The binder covers a helical patch on its target, a putative quinol monooxygenase from Alphaproteobacteria. Acidic side chains lie beside hydrophobic ones on this surface.

Target sequence: MLIAIVDFHVAAEDRQAAIDFLMDEAPAITAMPGNRGHRVVTNAGTDTHVGLIHEWETPDAFAAYLASPVFSRSGETLRPMMTAPPTSRRLVAEPHDDSAA

The starting binder, a nanobody: DVQLVESGGGLVHPGGSLRLSCAASGRTFSIKIMGWFRQAPGKDREFVAAISLSSGYTYYADSVQGRFTISRDNDKNSVYLQMNSLKPEDTAVYYCAAMEQYGSPRVEENYDYWGRGTQVTVSS

Backbone model:
Amino acid sequence: MLIAIVDFHVAAEDRQAAIDFLMDEAPAITAMPGNRGHRVVTNAGTDTHVGLIHEWETPDAFAAYLASPVFSRSGETLRPMMTAPPTSRRLVAEPHDDSAA
Amino acid sequence: DVQLVESGGGLVHPGGSLRLSCAASGRTFSIKIMGWFRQAPGKDREFVAAISLSSGYTYYADSVQGRFTISRDNDKNSVYLQMNSLKPEDTAVYYCAAMEQYGSPRVEENYDYWGRGTQVTVSS
Repeated sequence: MLIAIVDFHVAAEDRQAAIDFLMDEAPAITAMPGNRGHRVVTNAGTDTHVGLIHEWETPDAFAAYLASPVFSRSGETLRPMMTAPPTSRRLVAEPHDDSAA
Repeated sequence: DVQLVESGGGLVHPGGSLRLSCAASGRTFSIKIMGWFRQAPGKDREFVAAISLSSGYTYYADSVQGRFTISRDNDKNSVYLQMNSLKPEDTAVYYCAAMEQYGSPRVEENYDYWGRGTQVTVSS
């Protein structure tokens, strides 16, 4: 499984607009082949942070997302609001503990 | 297209209240954010307030925070601006605006549709 962790910053007054956008695009991303998770997160210690956690079955599924019009539109929408370049960490992971709820 | 019609402007004394309304019609399902801007004579148009039509989250200029309240009625495709504790410096033409794609709510260039404006005058 590939986990992508994206963090970026916007002006505090714009953070909710960025969150609303990411929430609105979530269905399109979760419908893509190999998507296993999509979460929008914030760091409790700041009012400028927006984070995104994706889970993908394979690196190839993630590469297809990066090549998609959905990814391009996300960049076009969010980049004008960003106060610095985003960071992206890409981790290859395997299930550690299976505790079904 | 989307059309926006403001109402509720008028003349009030300092300390008074007014409620502005903005009704949207047309392709309203595409609208993400609605807001209010104002322009006083000889000044640039400035942001007043906005509301997200999806989340209901509200945005305010510092100069109106605590005195103005924006609200929405999605069933009527309308937003409202309750203006309390009005001051002479609130005198302006107030414009309703709508944004189809998310961006900073304070940036007027992000708004795609504009009403014709309604005059608010605060004078003794």

Every structure and binding effect here, however plausible, is computed and has not been measured. Numbering runs sequentially along each chain, without an antibody scheme.

At the start, the binder's CDR1 loop pairs Lys32 with target Asp24. CDR2 meets the target's Gln16, Ala17 and Asp20, while CDR3 stretches from its Glu13 to its Asp24. Each design swaps one binder residue and is compared with the baseline, the best design so far.

## Design 1: position 102

Q: Does Tyr102 to Ser, in CDR3, give better affinity than the baseline has?

A: No, predicted affinity is far poorer. Tyrosine rests against target Asp20, Phe21 and Asp24 and hydrogen-bonds to Asp24. With serine, the binder has no reliable placement, probably because a small hydroxyl side chain cannot replace the ring's broad surface.

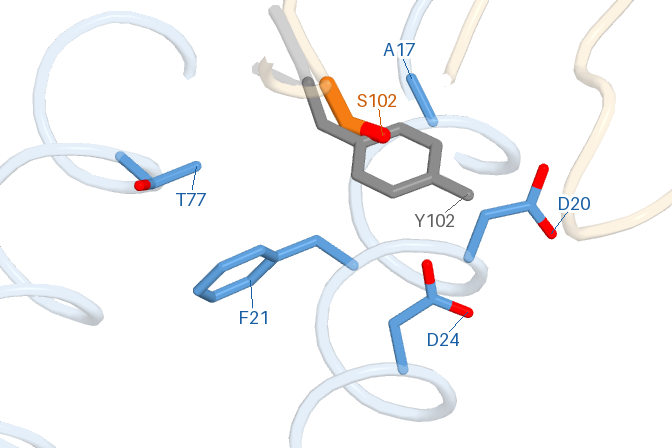
Tyr102 to Ser laid onto the baseline pose, with the old side chain gray, the new one orange and target residues, including Asp20, Phe21 and Asp24, blue. Here and below, any dashes link polar atoms that lie close in one sampled model; a bond that most other predictions lack is treated as absent in the text.

## Design 2: position 59

Q: What does Tyr59 to Arg, in CDR2, do to complex formation?

A: It is predicted to be strongly disfavoured. Tyrosine lies against target Gln16 and hydrogen-bonds to the backbone of Ala17. The arginine complex is too uncertain to interpret, but a flexible, charged chain may suit this spot poorly.

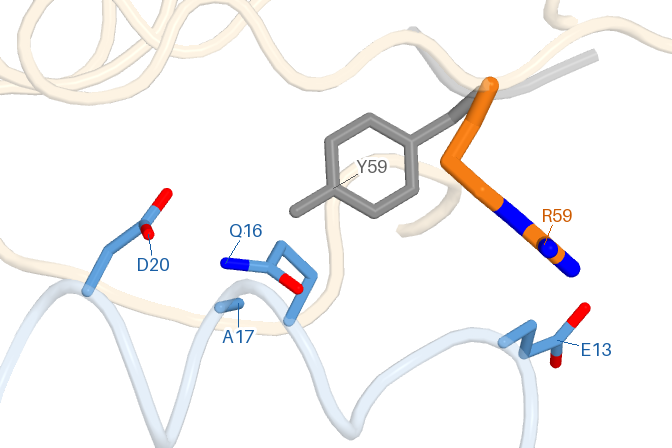
Tyr59 to Arg near target Glu13, Gln16 and Ala17.

## Design 3: position 104

Q: Is Ser104 to Asn, in CDR3, an upgrade for binding?

A: No, it is a large predicted downgrade. Serine hydrogen-bonds to target Asp14, whereas the asparagine design finds no dependable fit. Asparagine can also donate hydrogen bonds, so the old contact does not explain the loss.

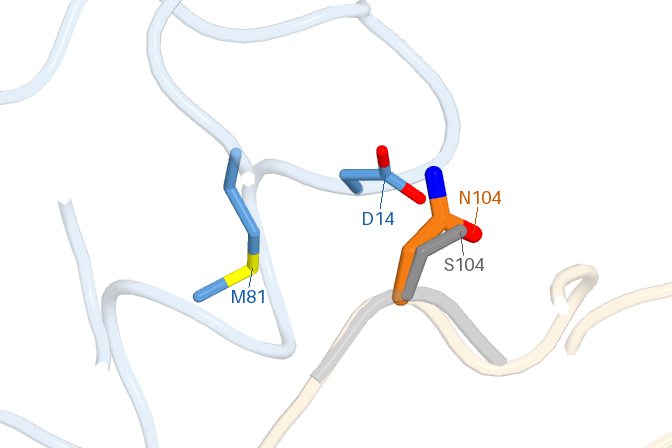
Ser104 to Asn laid onto the baseline pose, with target Asp14 and Met81.

## Design 4: position 52

Q: With Ser52 to Lys, in CDR2, does binding remain the same?

A: No, it is expected to fall sharply. Serine hydrogen-bonds to target Asp20. Lysine offers a complementary charge, yet the binder's position becomes uncertain, perhaps because the long chain lacks room.

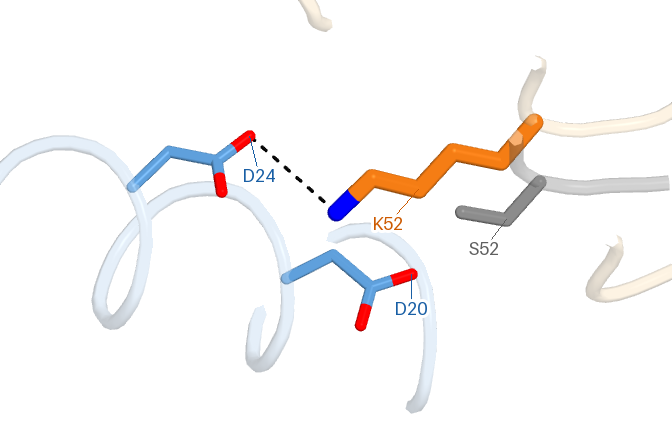
Ser52 to Lys near target Asp20 and Asp24.

## Design 5: position 57

Q: Does Tyr57 to Ala, in CDR2, improve affinity?

A: No, computed affinity is poorer. Both side chains touch target Gln16, so the contact partner does not change. Alanine may simply offer less of what tyrosine's ring and hydroxyl provide.

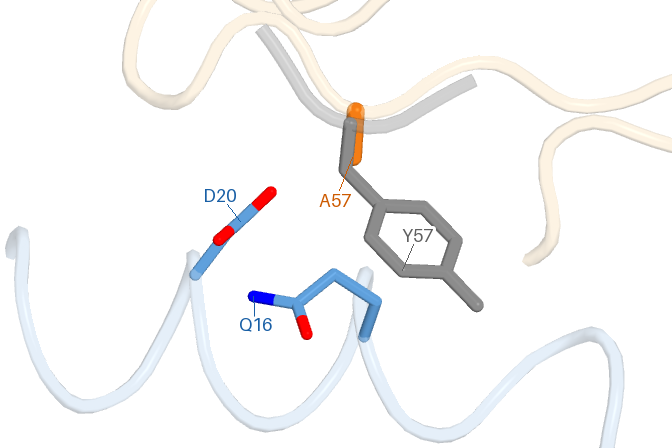
Tyr57 to Ala near target Gln16 and Asp20.

## Design 6: position 103

Q: How does Gly103 to Tyr, in CDR3, affect complex formation?

A: It is predicted to be heavily disfavoured. Glycine only grazes target Ala17 and Met81, and tyrosine yields no trustworthy complex. The ring may crowd the interface, or the loop may need glycine's backbone freedom.

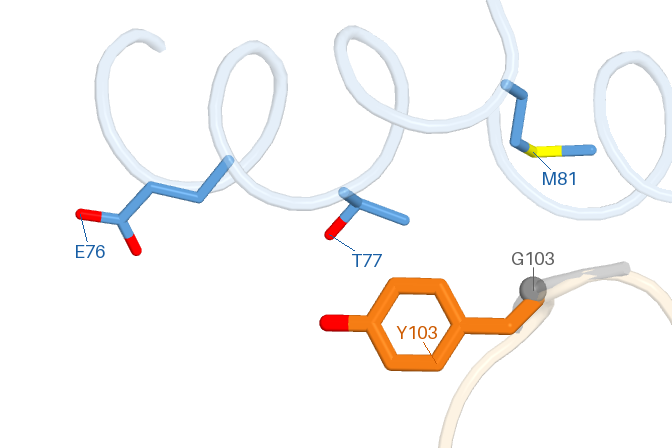
Gly103 to Tyr near target Glu76, Thr77 and Met81.

## Design 7: position 59

Q: Is Tyr59 to Ser an upgrade on the baseline?

A: No, it is a predicted downgrade. The packing against target Gln16 and the hydrogen bond to Ala17 give way to a faint touch on Glu13. Serine keeps a hydroxyl but seems too short to deliver it.

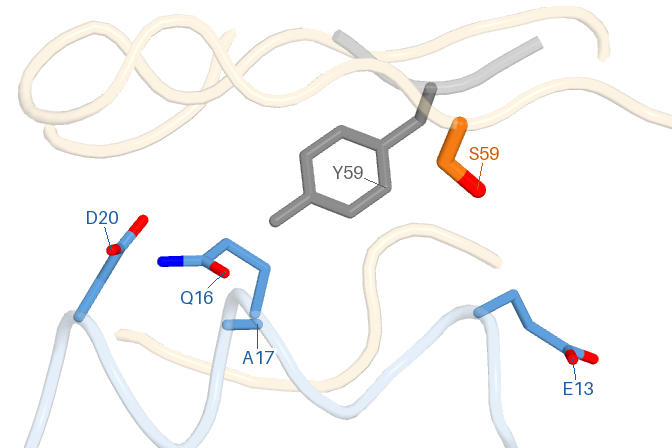
Tyr59 to Ser near target Glu13, Gln16 and Ala17.

## Design 8: position 52

Q: If Ser52 to Tyr is the only difference, does binding stay the same?

A: No, modelled binding drops steeply. Serine's hydrogen bond to target Asp20 is replaced by an arrangement too doubtful to read. Since lysine also fares badly, limited space is a likely reason.

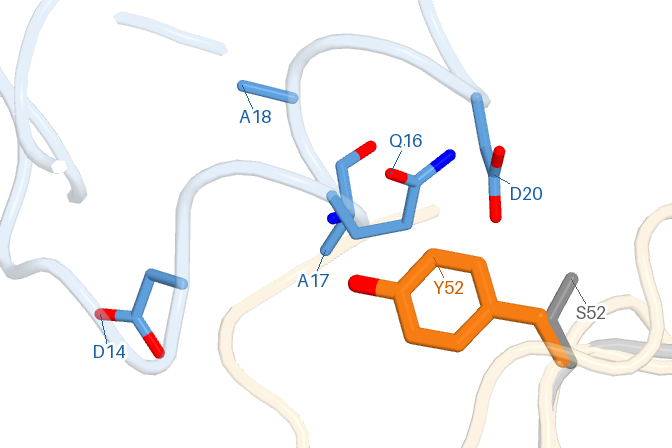
Ser52 to Tyr laid onto the baseline pose, with target residues including Gln16, Ala17 and Asp20.

## Design 9: position 59

Q: Does Tyr59 to Thr give better affinity?

A: No, predicted affinity is poorer. Like serine, threonine merely brushes target Glu13 and loses tyrosine's contacts with Gln16 and Ala17. Its extra methyl apparently cannot make up for a ring.

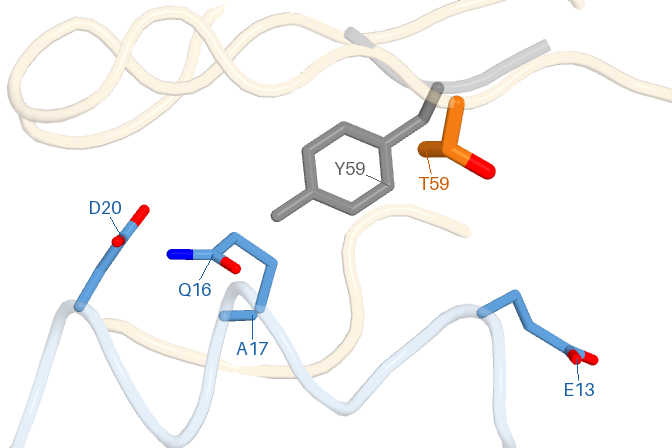
Tyr59 to Thr near target Glu13, Gln16 and Ala17.

## Design 10: position 104

Q: What does Ser104 to Arg do to complex formation?

A: It is predicted to be favoured. Where serine makes a hydrogen bond to target Asp14, arginine packs against that residue and forms a salt bridge. The charge pairing, which neutral asparagine cannot offer, plausibly outweighs the loss of binder Arg106's contact with target Glu13. Arg104 joins the baseline.

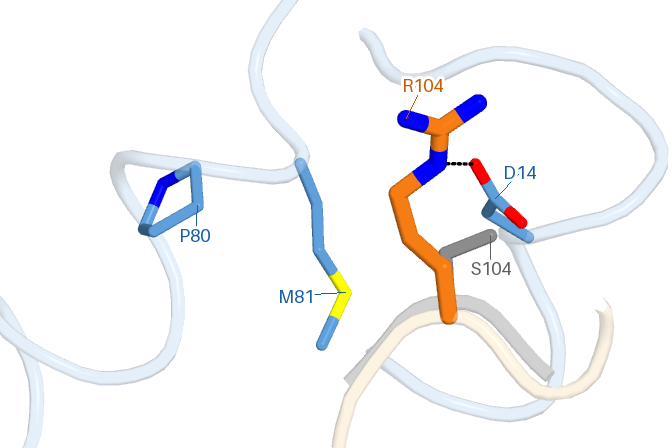
Ser104 to Arg near target Asp14, Pro80 and Met81.

## Design 11: position 105

Q: Is Pro105 to Lys, in CDR3, an upgrade for binding?

A: No, it is a major predicted downgrade. Proline sits against target Ala17, while the lysine design has no convincing orientation. A flexible cation between the binder's Arg104 and Arg106 may unsettle the loop, despite the target's nearby acids.

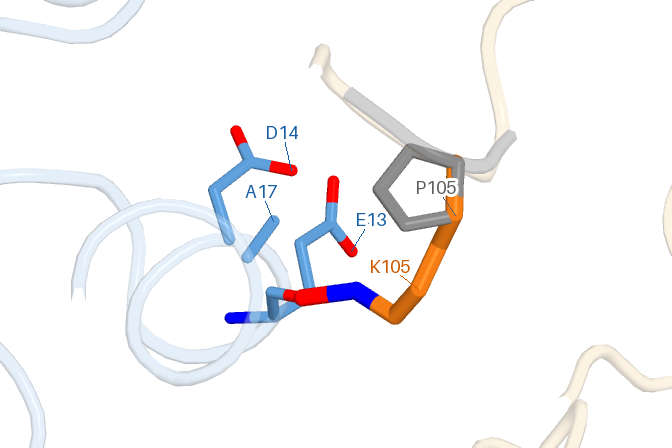
Pro105 to Lys near target Glu13, Asp14 and Ala17.

## Design 12: position 52

Q: With Ser52 to Lys on the baseline carrying Arg104, does binding remain the same?

A: No, it is again expected to decrease greatly. Serine hydrogen-bonds to target Asp20, and lysine leaves the complex poorly defined. The same result in two backgrounds suggests a local problem of fit.

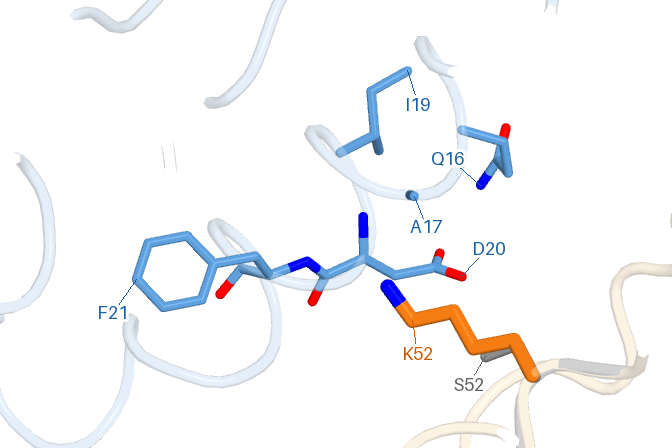
Ser52 to Lys laid onto the baseline pose, with target residues including Ala17, Asp20 and Phe21.

## Design 13: position 59

Q: Does Tyr59 to Trp give better affinity than the baseline has?

A: Yes, predicted affinity is better. In this baseline, tyrosine's contact is its hydrogen bond to the backbone of target Ala17. Tryptophan bonds to the backbone of Glu13 instead and packs against Gln16 and Ala17. Binder Arg106 also regains its contact with target Glu13.

The indole combines a broad, rigid face with a hydrogen-bond donor, which may explain its advantage over arginine, serine and threonine too. Trp59 is carried forward with Arg104.

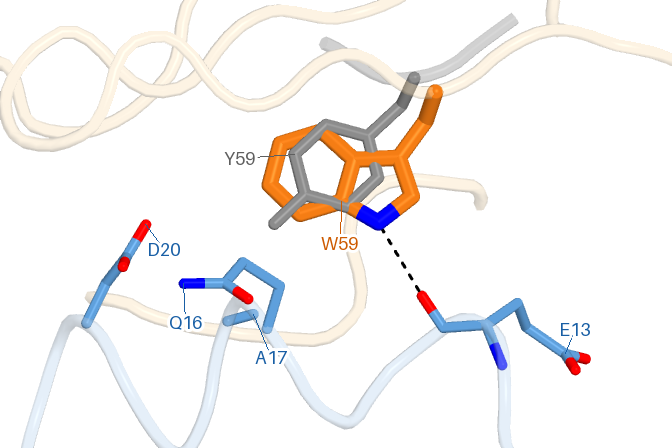
Tyr59 to Trp near target Glu13, Gln16 and Ala17.

## Design 14: position 55

Q: How does Ser55 to Tyr, in CDR2, affect complex formation?

A: It is predicted to be strongly disfavoured. This serine also hydrogen-bonds to target Asp20, and with tyrosine no credible binding geometry emerges. The ring probably puts the hydroxyl too far out to keep that bond.

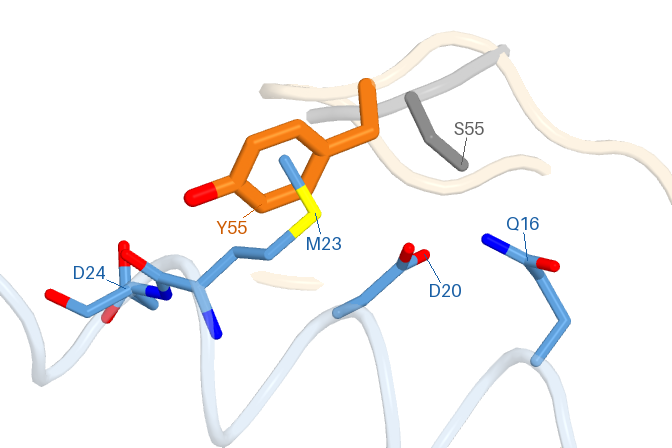
Ser55 to Tyr near target Gln16, Asp20, Met23 and Asp24.

## Design 15: position 57

Q: Is Tyr57 to Phe an upgrade for binding?

A: No, it is a computed downgrade. Phenylalanine lies against target Gln16 just as tyrosine does. Both it and alanine lack the hydroxyl, which hints that this group matters, though the contacts do not show how.

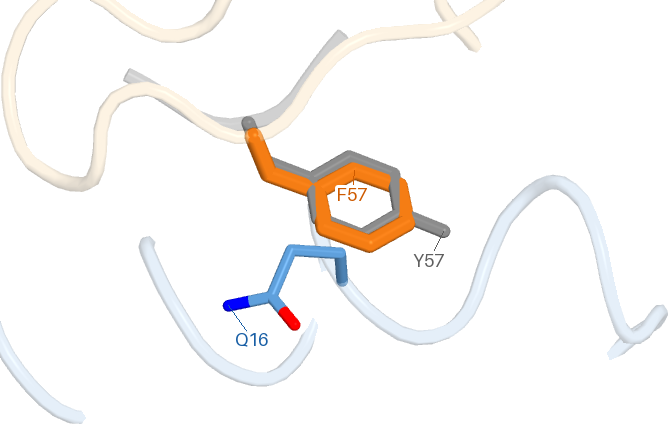
Tyr57 to Phe beside target Gln16.

## Design 16: position 102

Q: If Tyr102 to Asn is the only difference, does binding stay the same?

A: No, predicted binding decreases greatly. Tyrosine covers target Asp20, Phe21 and Asp24, though in this baseline it makes no hydrogen bond to Asp24. Asparagine, like serine, leaves the placement unresolved, suggesting that a small polar group cannot fill this space.

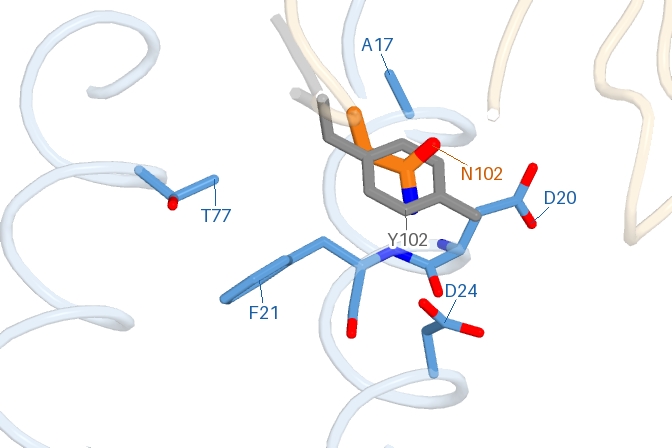
Tyr102 to Asn laid onto the baseline pose, with target residues including Asp20, Phe21 and Asp24.

## Design 17: position 102

Q: Does Tyr102 to Phe give better affinity?

A: No, predicted affinity is about equal. Phenylalanine keeps the packing against target Asp20, Phe21 and Asp24. The ring thus appears to be what counts, with the hydroxyl dispensable in this background. The baseline keeps tyrosine.

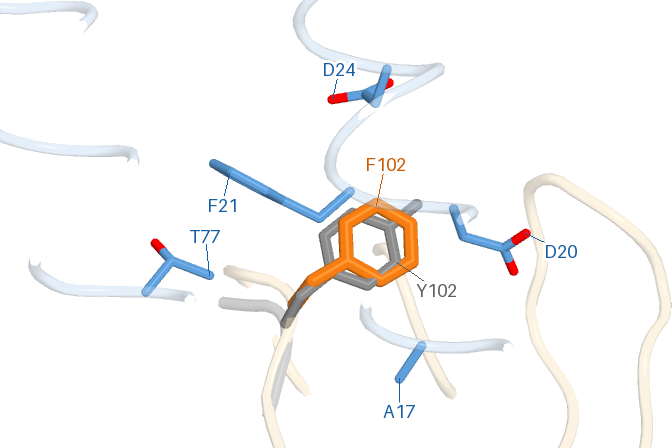
Tyr102 to Phe near target Asp20, Phe21 and Asp24.

## Design 18: position 105

Q: What does Pro105 to His do to complex formation?

A: It is predicted to leave it about unchanged. Proline's contact with target Ala17 is traded for histidine's with Glu13, and the two may balance. Proline is therefore not essential, and lysine's trouble may lie in its charge or length. The baseline keeps proline.

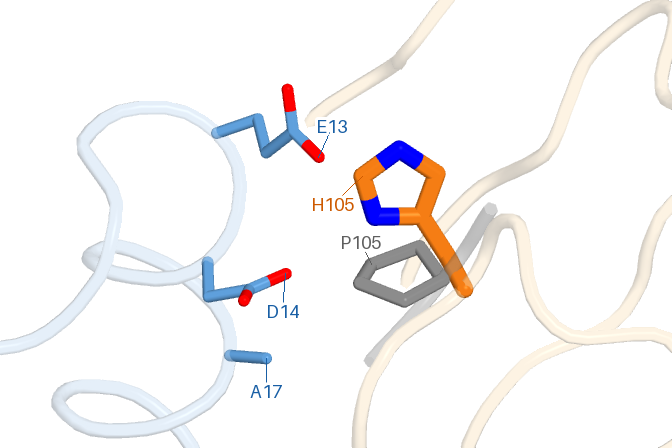
Pro105 to His near target Glu13, Asp14 and Ala17.

## Design 19: position 54

Q: Is Ser54 to Tyr, in CDR2, an upgrade for binding?

A: Yes, it is a predicted upgrade. Serine hardly reaches target Asp20, whereas tyrosine spreads across Asp20, Met23 and Asp24. Binder Tyr102 also recovers its hydrogen bond to target Asp24. Unlike the serines at 52 and 55, this one has no hydrogen bond with the target to lose, so the ring probably adds surface at little cost. Tyr54 joins the baseline.

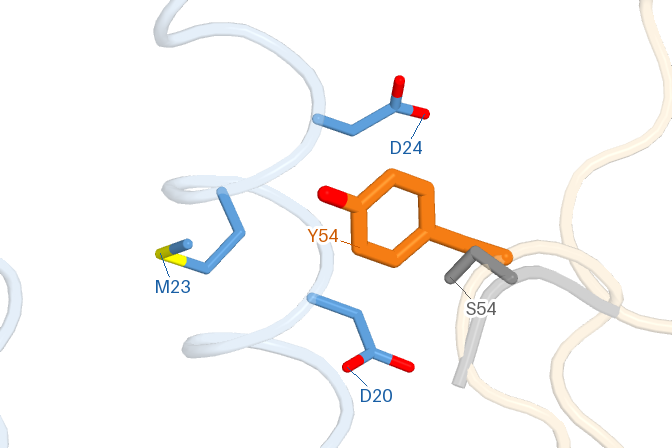
Ser54 to Tyr near target Asp20, Met23 and Asp24.

## The resulting binder

The best design combines Ser104 to Arg, Tyr59 to Trp and Ser54 to Tyr. Its interface is modelled with confidence, and it is predicted to bind far better than the starting nanobody.

Its sequence: DVQLVESGGGLVHPGGSLRLSCAASGRTFSIKIMGWFRQAPGKDREFVAAISLYSGYTWYADSVQGRFTISRDNDKNSVYLQMNSLKPEDTAVYYCAAMEQYGRPRVEENYDYWGRGTQVTVSS

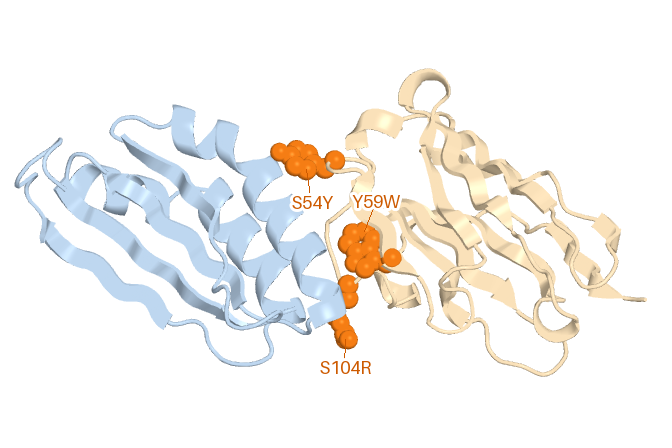
The whole final complex, with the target pale blue, the binder pale orange and the side chains that differ from the start as orange spheres.

## What this target wants

The predictions favour aromatic rings along the target helix from Glu13 to Asp24. Binder position 102 needs a ring over target Asp20, Phe21 and Asp24, and either tyrosine or phenylalanine serves. Tryptophan at 59 covers target Gln16 and Ala17 while bonding to the Glu13 backbone. Tyrosine at 54 extends coverage to target Met23, and tyrosine is also preferred at 57, against target Gln16.

The target's acids are best met with side chains of suitable reach: Arg104 for Asp14, and the short Ser52 and Ser55 for Asp20. Binder Lys32 and Arg106 also contact target Asp24 and Glu13, respectively, though neither is tested by a swap. Position 105 accepts proline or histidine.

The predictions argue against bulk at binder positions 52, 55 and 103, small side chains at 57, 59 and 102, and asparagine at 104. They also discourage adding positive charge merely because the surface is acidic: lysine at 52 or 105 and arginine at 59 all fare far worse, while the arginine that helps has a specific partner in target Asp14.